# A minibinder along the strand of a DUF4123 protein

The starting design is an 82-residue minibinder set against a DUF4123 domain-containing protein from Cystobacterineae.

Target sequence: MTPPSSAAPSVDRVMELLWRPPEPLEPPFEVYAVLDGARSPAVTRTLMSWTRGCVCLYEGAVPRELLAVAPYLVQLSRDADNTRELLERAWGQSWGIFAAASASLGELRRHFRKFLQVEDESGRRLYFRYYDPRVLRVYLPTCNLRELRTFFGPVSRFLAESPRGESLLEYALGPEGLEERGHGPGDSPRLASAEANR

Starting binder: MLSEARFFALSKRIYVKHKDELYEIYLALAEISDNTLTAVVILENEKGKSISVHIEIEVDEDDSDDEIWEKIKEKVEEKLEQ

Predicted complex (target, then binder):
Amino acid sequence: MTPPSSAAPSVDRVMELLWRPPEPLEPPFEVYAVLDGARSPAVTRTLMSWTRGCVCLYEGAVPRELLAVAPYLVQLSRDADNTRELLERAWGQSWGIFAAASASLGELRRHFRKFLQVEDESGRRLYFRYYDPRVLRVYLPTCNLRELRTFFGPVSRFLAESPRGESLLEYALGPEGLEERGHGPGDSPRLASAEANR
Amino acid sequence: MLSEARFFALSKRIYVKHKDELYEIYLALAEISDNTLTAVVILENEKGKSISVHIEIEVDEDDSDDEIWEKIKEKVEEKLEQ
């Protein structure tokens, strides 16, 4: 019997981390998700609550079959009921990744579309599933600084669940490369390991 | 282009066993050219340990999505035994 994942952060804790400003008086930023429609039919069903701020990342005329399994860029509003509902359904289920950015939905749409296909060492064009948190966790640590600058682009932070959703992983680009921090359910700073304050 | 995206449409979870642990498999990268699927497959167990394998399999025009995924699974299992 696998032990239950009782250490997972609450939705309130996840929301706190997603909207946490890096510095006091930081200019405003928006929180976005890139959600993998292929993960579950529940992804696109949940996204039916978005009348604005949800776009398919595939270009051109997309057949209906592919719309059901496409990656979607979604702008999240902290004060909206649909944001909480999304996080309650998604957390620990590998539905997608999150991005914090001052850039607009349109700017991020253009940015994220660039990475749907990448070239291998032989010049072949491959479809790349960076928006799957299980893929992102493996990919980002393999990047050199130039690749990181290109992938982050207008994004200040990427955020994703750890395996089984036991923590929130936060990725930022530092002067020497990728910086990664894990955030648990919000243990007391005086009594617990400082996972969130590395 | 979009035809390759259908292989990311997985209605069920696919698992392989390796060293007495169960890993769920995912495509990180994929391309089909000349009846060949080239892919990077990530395997992840419940503890968060991940393995990446590179595969290349032949796919037939008549293969269903389920048949292609079975070929993927078999090739991953072969790679893990090396």
């Amino acid at each position: 019997m696998t032990p239950p994942s009782s250490a997972a952060p609450s939705v309130d804790r996840v929301m706190e981390l997603l909207w946490r400003p890096p510095e006091p008086l930081e200019p405003p930023f928006e929180v976005y998700a890139v959600l993998d429609g292929a993960r579950s039919p529940a992804v696109t069903r949940t996204l039916m609550s978005w009348t604005r701020g949800c776009v398919c990342l595939y270009e051109g005329a997309v057949p209906r079959e592919l719309l059901a399994v496409a990656p979607y860029l979604v702008q999240l509003s902290r004060d909206a009921d649909n944001t909480r509902e999304l996080l309650e359904r998604a957390w620990g289920q590998s539905w997608g990744i999150f991005a914090a950015a001052s850039a607009s939905l349109g700017e991020l749409r253009r940015h994220f579309r660039k990475f749907l296909q990448v070239e291998d060492e032989s010049g072949r064009r491959l479809y790349f599933r960076y928006y799957d948190p299980r893929v992102l966790r493996v990919y980002l640590p393999t990047c050199n600084l130039r690749e990181l600058r290109t992938f982050f682009g207008p994004v200040s932070r990427f955020l994703a669940e750890s395996p089984r959703g036991e923590s929130l992983l936060e990725y930022a680009l530092g002067p020497e490369g990728l910086e990664e921090r894990g955030h648990g359910p919000g243990d007391s700073p005086r009594l617990a390991s400082a996972e969130a304050n590395r | 282009m979009l035809s390759e995206a259908r292989f990311f449409a997985l209605s069920k979870r696919i698992y392989v066993k390796h060293k007495d642990e169960l890993y769920e498999i995912y495509l990180a990268l994929a391309e089909i050219s000349d009846n060949t699927l080239t892919a990077v497959v990530i395997l992840e167990n419940e503890k968060g340990k991940s393995i990446s394998v590179h595969i290349e399999i032949e796919v037939d025009e008549d293969d269903s999505d389920d048949e292609i995924w079975e070929k993927i699974k078999e090739k991953v299992e072969e790679k893990l035994e090396q």

The binder's second strand runs beside a target strand, with backbone hydrogen bonds from A28 and A30 to target Y127 and the adjoining R129. Its first helix lies against target Y58, L66 and Y127, while its acidic side chains pair with target arginines. All structures and outcomes here are model predictions, and experiments might show something different.

## The first helix, its loop and the pairing strand

The first design carries S11N, which is expected to enhance affinity. In the loop after the first helix, S11 has no lasting contact, whereas asparagine brushes target R39, S40 and P41. Its longer polar side chain may simply reach further. This becomes the running best.

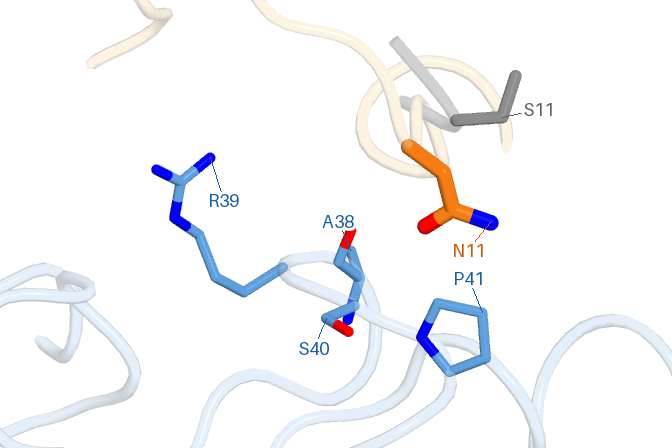
S11N beside target A38, R39, S40 and P41, with the old side chain gray, the new one orange and the target's residues blue. These views use one predicted model apiece and draw its polar contacts as dashes; only those that persist from model to model count as bonds in the text.

With E24D and A28K in the second strand, predicted affinity is far lower, and the binder cannot be placed reliably. E24 normally forms a salt bridge with target R134, and A28 nestles against target V135 while bonding to R129. Aspartate may be too short or lysine too bulky; the pair does not reveal which.

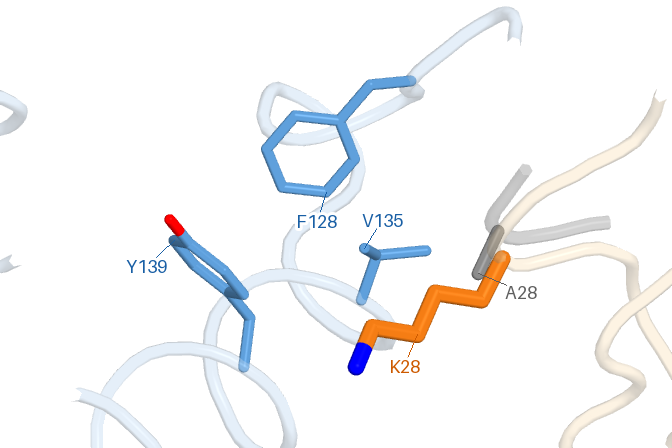
A28K with target F128, V135 and Y139.

F8L, in the first helix, is predicted to be deleterious. Phenylalanine rests against target Y127 and R129, but leucine only grazes A38, Y58, V69 and R129. Binder E4 picks up contact with Y127, apparently a poor substitute for a broad aromatic face.

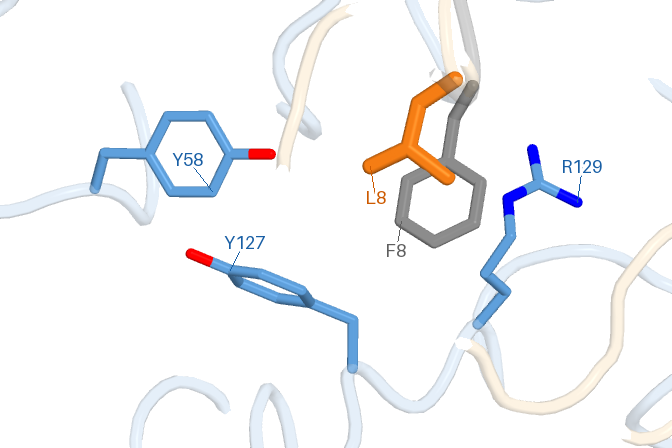
F8L with target Y58, Y127 and R129.

Combining N11K and R13N makes the modelled interaction weaker. Lysine gives up the light loop contacts of N11, and binder F8 leaves target R129. Removing R13's positive charge from beside target R39 brings no net benefit here, nor do new contacts from binder E4 and T38.

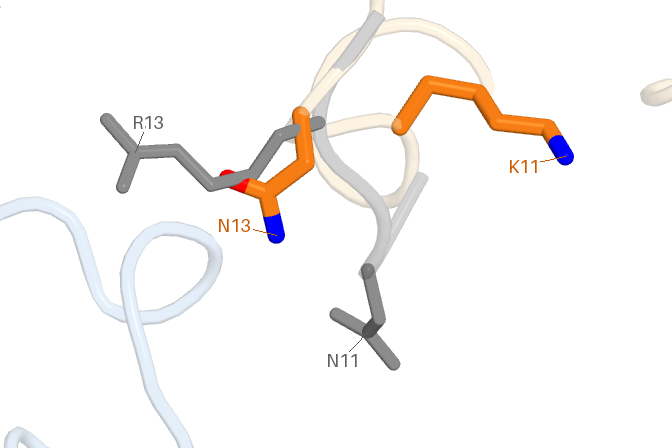
N11K and R13N, with the old binder laid onto the new pose and no target residue close enough to draw.

The neighboring replacement K12Q is a predicted loss. Neither side chain at this loop position holds on to the target, and binder E44 even gains contact with target R134, so the contacts leave the result unexplained.

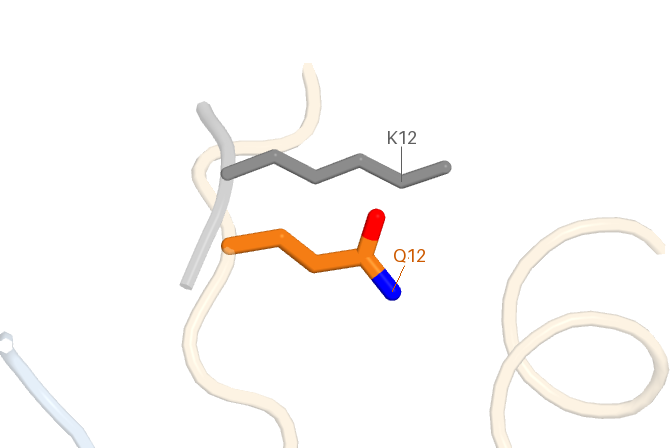
K12Q, with no target residue close enough to draw.

## The edges and center of the interface

M1N with G48I is expected to reduce affinity sharply. The N-terminal asparagine skims target L66 and Y127, and isoleucine in the fourth strand presses on target P163, which glycine only brushes. Binder E31, however, loses target L126. A branched side chain may strain a backbone suited to glycine, though neither replacement is tested alone.

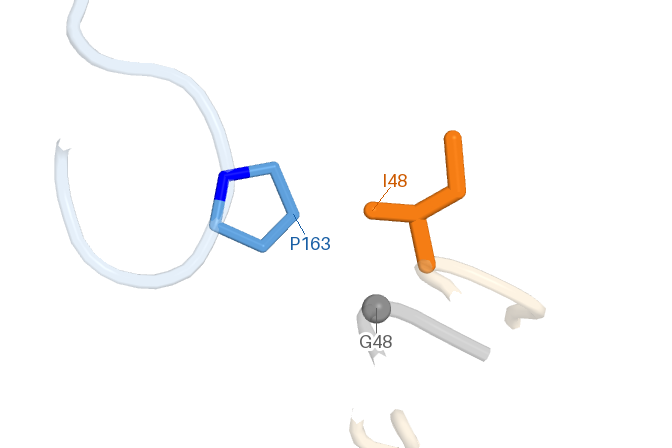
G48I with target P163.

A28L and T38A together are a large predicted loss. Leucine still meets target V135, but the backbone bonds from binder positions 27 and 28 to R129 disappear, and alanine in the third strand cannot keep T38's hydrogen bond to target R124. The binder shifts, with F7 taking over contact with target Y127 from F8. Leucine may be prying the strands apart, although T38A could share the blame.

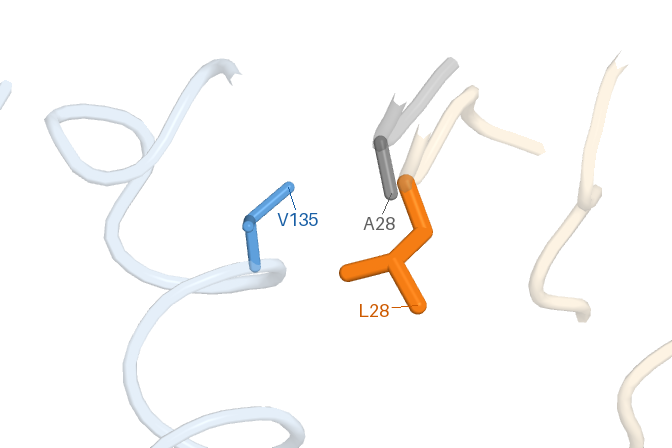
A28L with target V135.

M1L plus R6F is predicted to be neutral. Neither the terminus nor this helix position engages the target steadily, before or after, so the new hydrophobic side chains seem to have nothing to cover. Binder A9 slips off target V69, and the running best stays as it is.

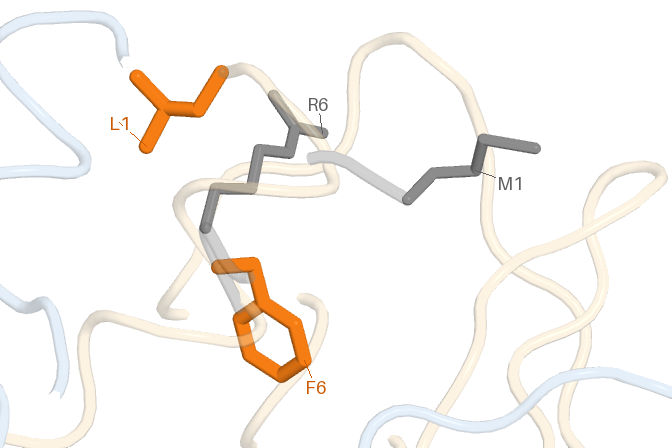
M1L and R6F, with the old binder laid onto the new pose and no target residue close enough to draw.

With A28P alone, the modelled interaction gets much weaker, and no dependable bound arrangement emerges. Proline lacks a backbone NH and fits poorly within a paired strand, so it probably disrupts alanine's bonding to target R129 and its fit against V135.

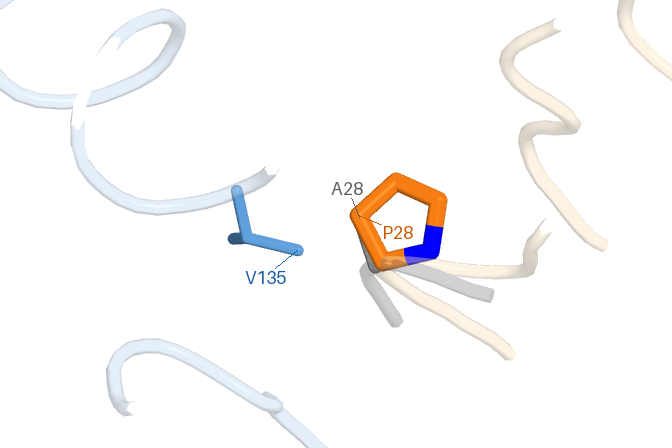
A28P with target V135.

## The helix face

Predicted affinity is lower with L2I and L10I. Helix residue L2 leans against target L66, a contact isoleucine fails to keep, while I10 in the loop gains only a glancing touch on target A38. Side-chain shape may matter here even when hydrophobicity is preserved.

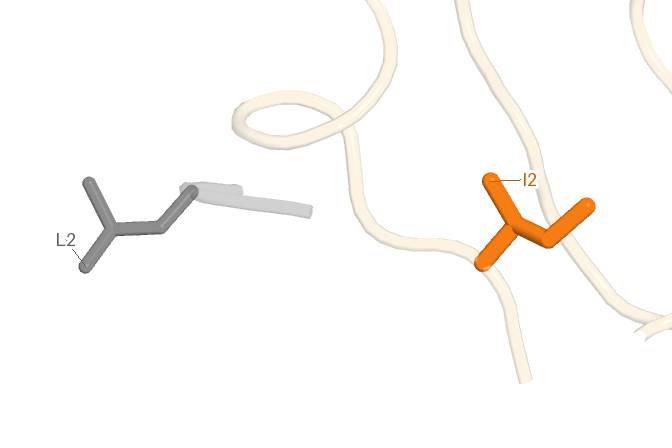
L2I, with the old binder laid onto the new pose and no target residue close enough to draw.

Pairing A5N with F8L is also predicted to be deleterious. Where alanine just reaches target Y58, asparagine contacts L66 and hydrogen-bonds to Y127. But L8 again loses the ring's hold on Y127 and R129, and binder A9 leaves target V69. The new bond, even with added contacts from binder T38, does not appear to compensate.

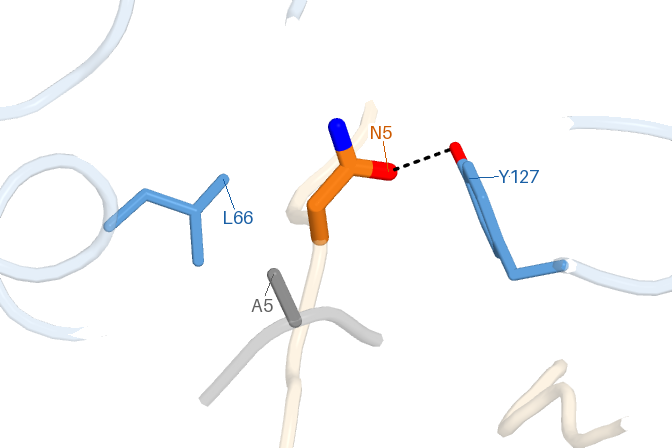
A5N with target L66 and Y127, with the old binder laid onto the new pose.

## Along the second strand

L29F with A30K is expected to reduce affinity. Phenylalanine adds target V118 to leucine's contacts with L126 and F128, and K30 keeps the backbone bond to Y127. Meanwhile binder F8 loses target R129 and A9 loses V69, suggesting that these replacements unsettle the helix.

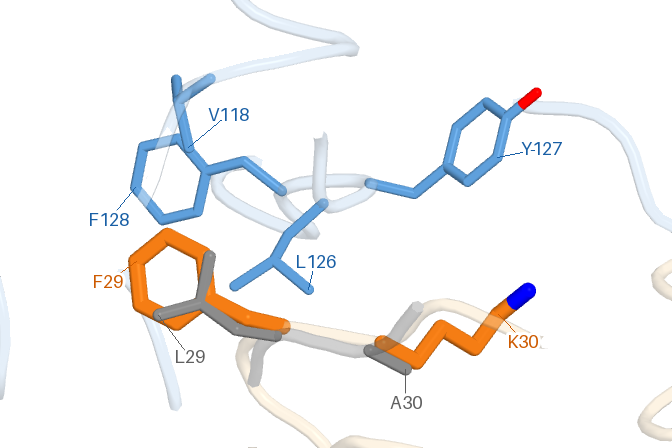
L29F and A30K with target V118, L126, Y127 and F128.

Y26F makes the modelled interaction stronger and becomes the running best. Both rings lie against target R134 and V135. Tyrosine's hydrogen bond to R134 in the starting design is already absent by this stage, so dropping the hydroxyl may spare the cost of burying an unpartnered polar group.

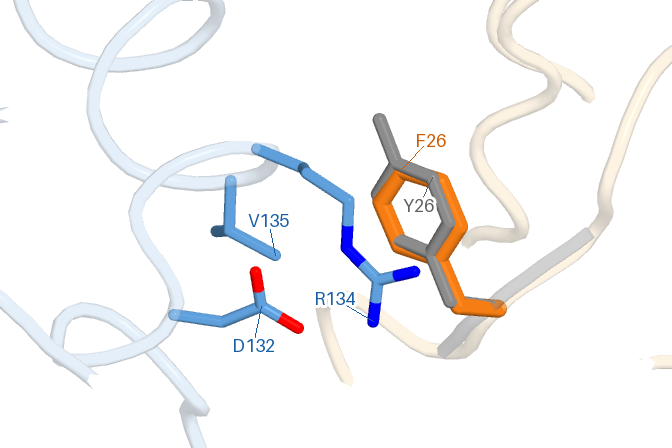
Y26F with target D132, R134 and V135.

For A28P with L29R, predicted affinity is far lower. The binder has no trustworthy placement to compare with A28's bond to target R129 or L29's contacts with L126 and F128. Since proline does this by itself, the design says little about arginine.

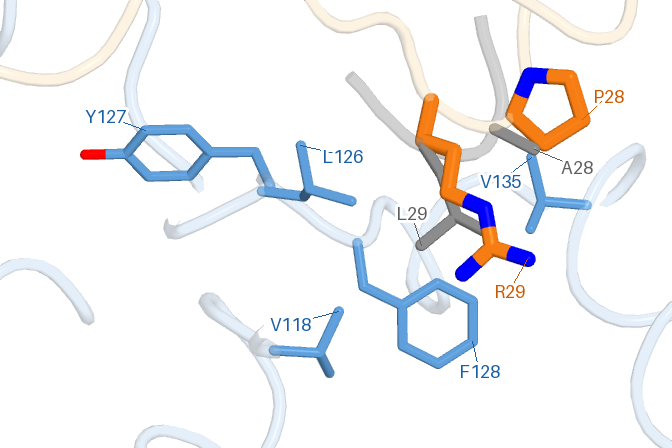
A28P and L29R with target V118, L126, Y127, F128 and V135.

F7L with L29R is a predicted gain, and both join the running best. Helix position 7 stays clear of the target either way. Arginine keeps leucine's contacts with target L126 and F128 and adds V118, plausibly laying its long stem across them with its charged tip exposed. Phenylalanine also reaches V118, so that contact alone is no explanation, and F7L may contribute.

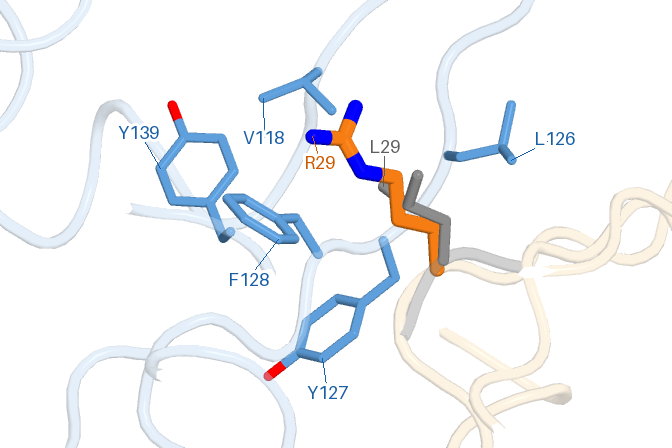
L29R with target V118, L126, Y127, F128 and Y139.

R13P and A30V are predicted to be beneficial and are carried forward. Position 13 now has no stable target contact as either arginine or proline, and V30 preserves the backbone bond to target Y127. Backbone bonds from binder F8 to target R39 and from L27 to R129 actually vanish. Contacts do not explain the gain, though proline may stiffen the loop and valine generally suits strands.

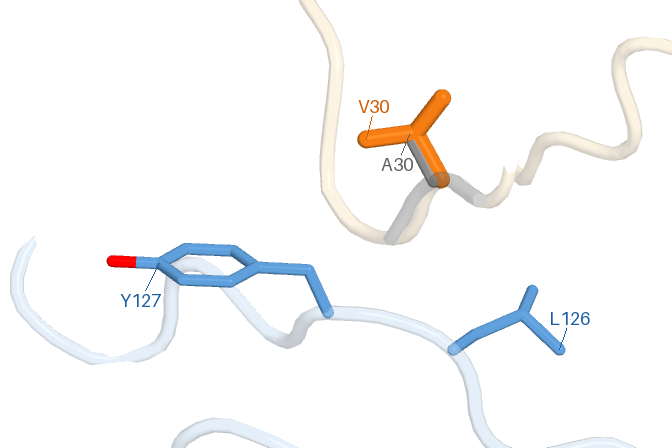
A30V with target L126 and Y127.

## The whole interface

That design is the best overall. It carries F7L, S11N, R13P, Y26F, L29R and A30V, and its predicted affinity is far higher than at the start, with a confidently modelled interface.

Final binder: MLSEARLFALNKPIYVKHKDELYEIFLARVEISDNTLTAVVILENEKGKSISVHIEIEVDEDDSDDEIWEKIKEKVEEKLEQ

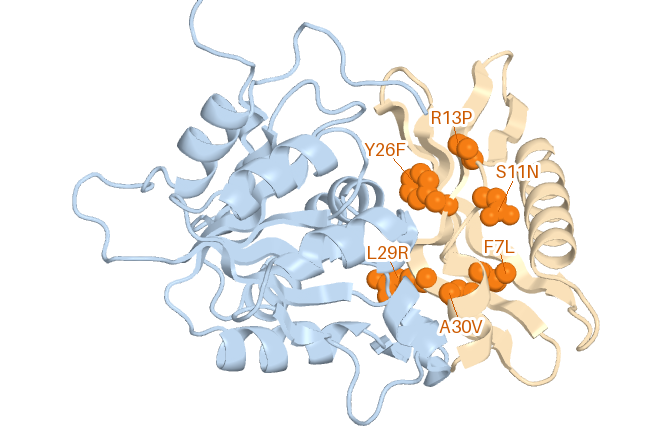
The final complex, with the target pale blue, the binder pale orange and side chains that differ from the start as orange spheres.

The predictions favor a binder whose strand pairs with target Y127 and R129, using a small alanine at position 28 against target V135. Proline there is strongly disfavored, and lysine and leucine appear only in much poorer designs. Around this anchor, they favor phenylalanine at 26 against target R134 and V135, and an aromatic ring at 8 against Y127 and R129. Arginine at 29, across target L126 and F128, and valine at 30 both fit, though each arrives with another replacement.

At the margins, the favored design has asparagine at 11, keeps K12 and G48, and sets L2 against target L66 and I42 against V135 and V138. Binder E24, E44 and E56 form salt bridges with target R134, R137 and R124, respectively, although none is tested alone. Extra contacts are not enough in themselves: the predictions disfavor designs that gain them while breaking the strand pairing or loosening the helix.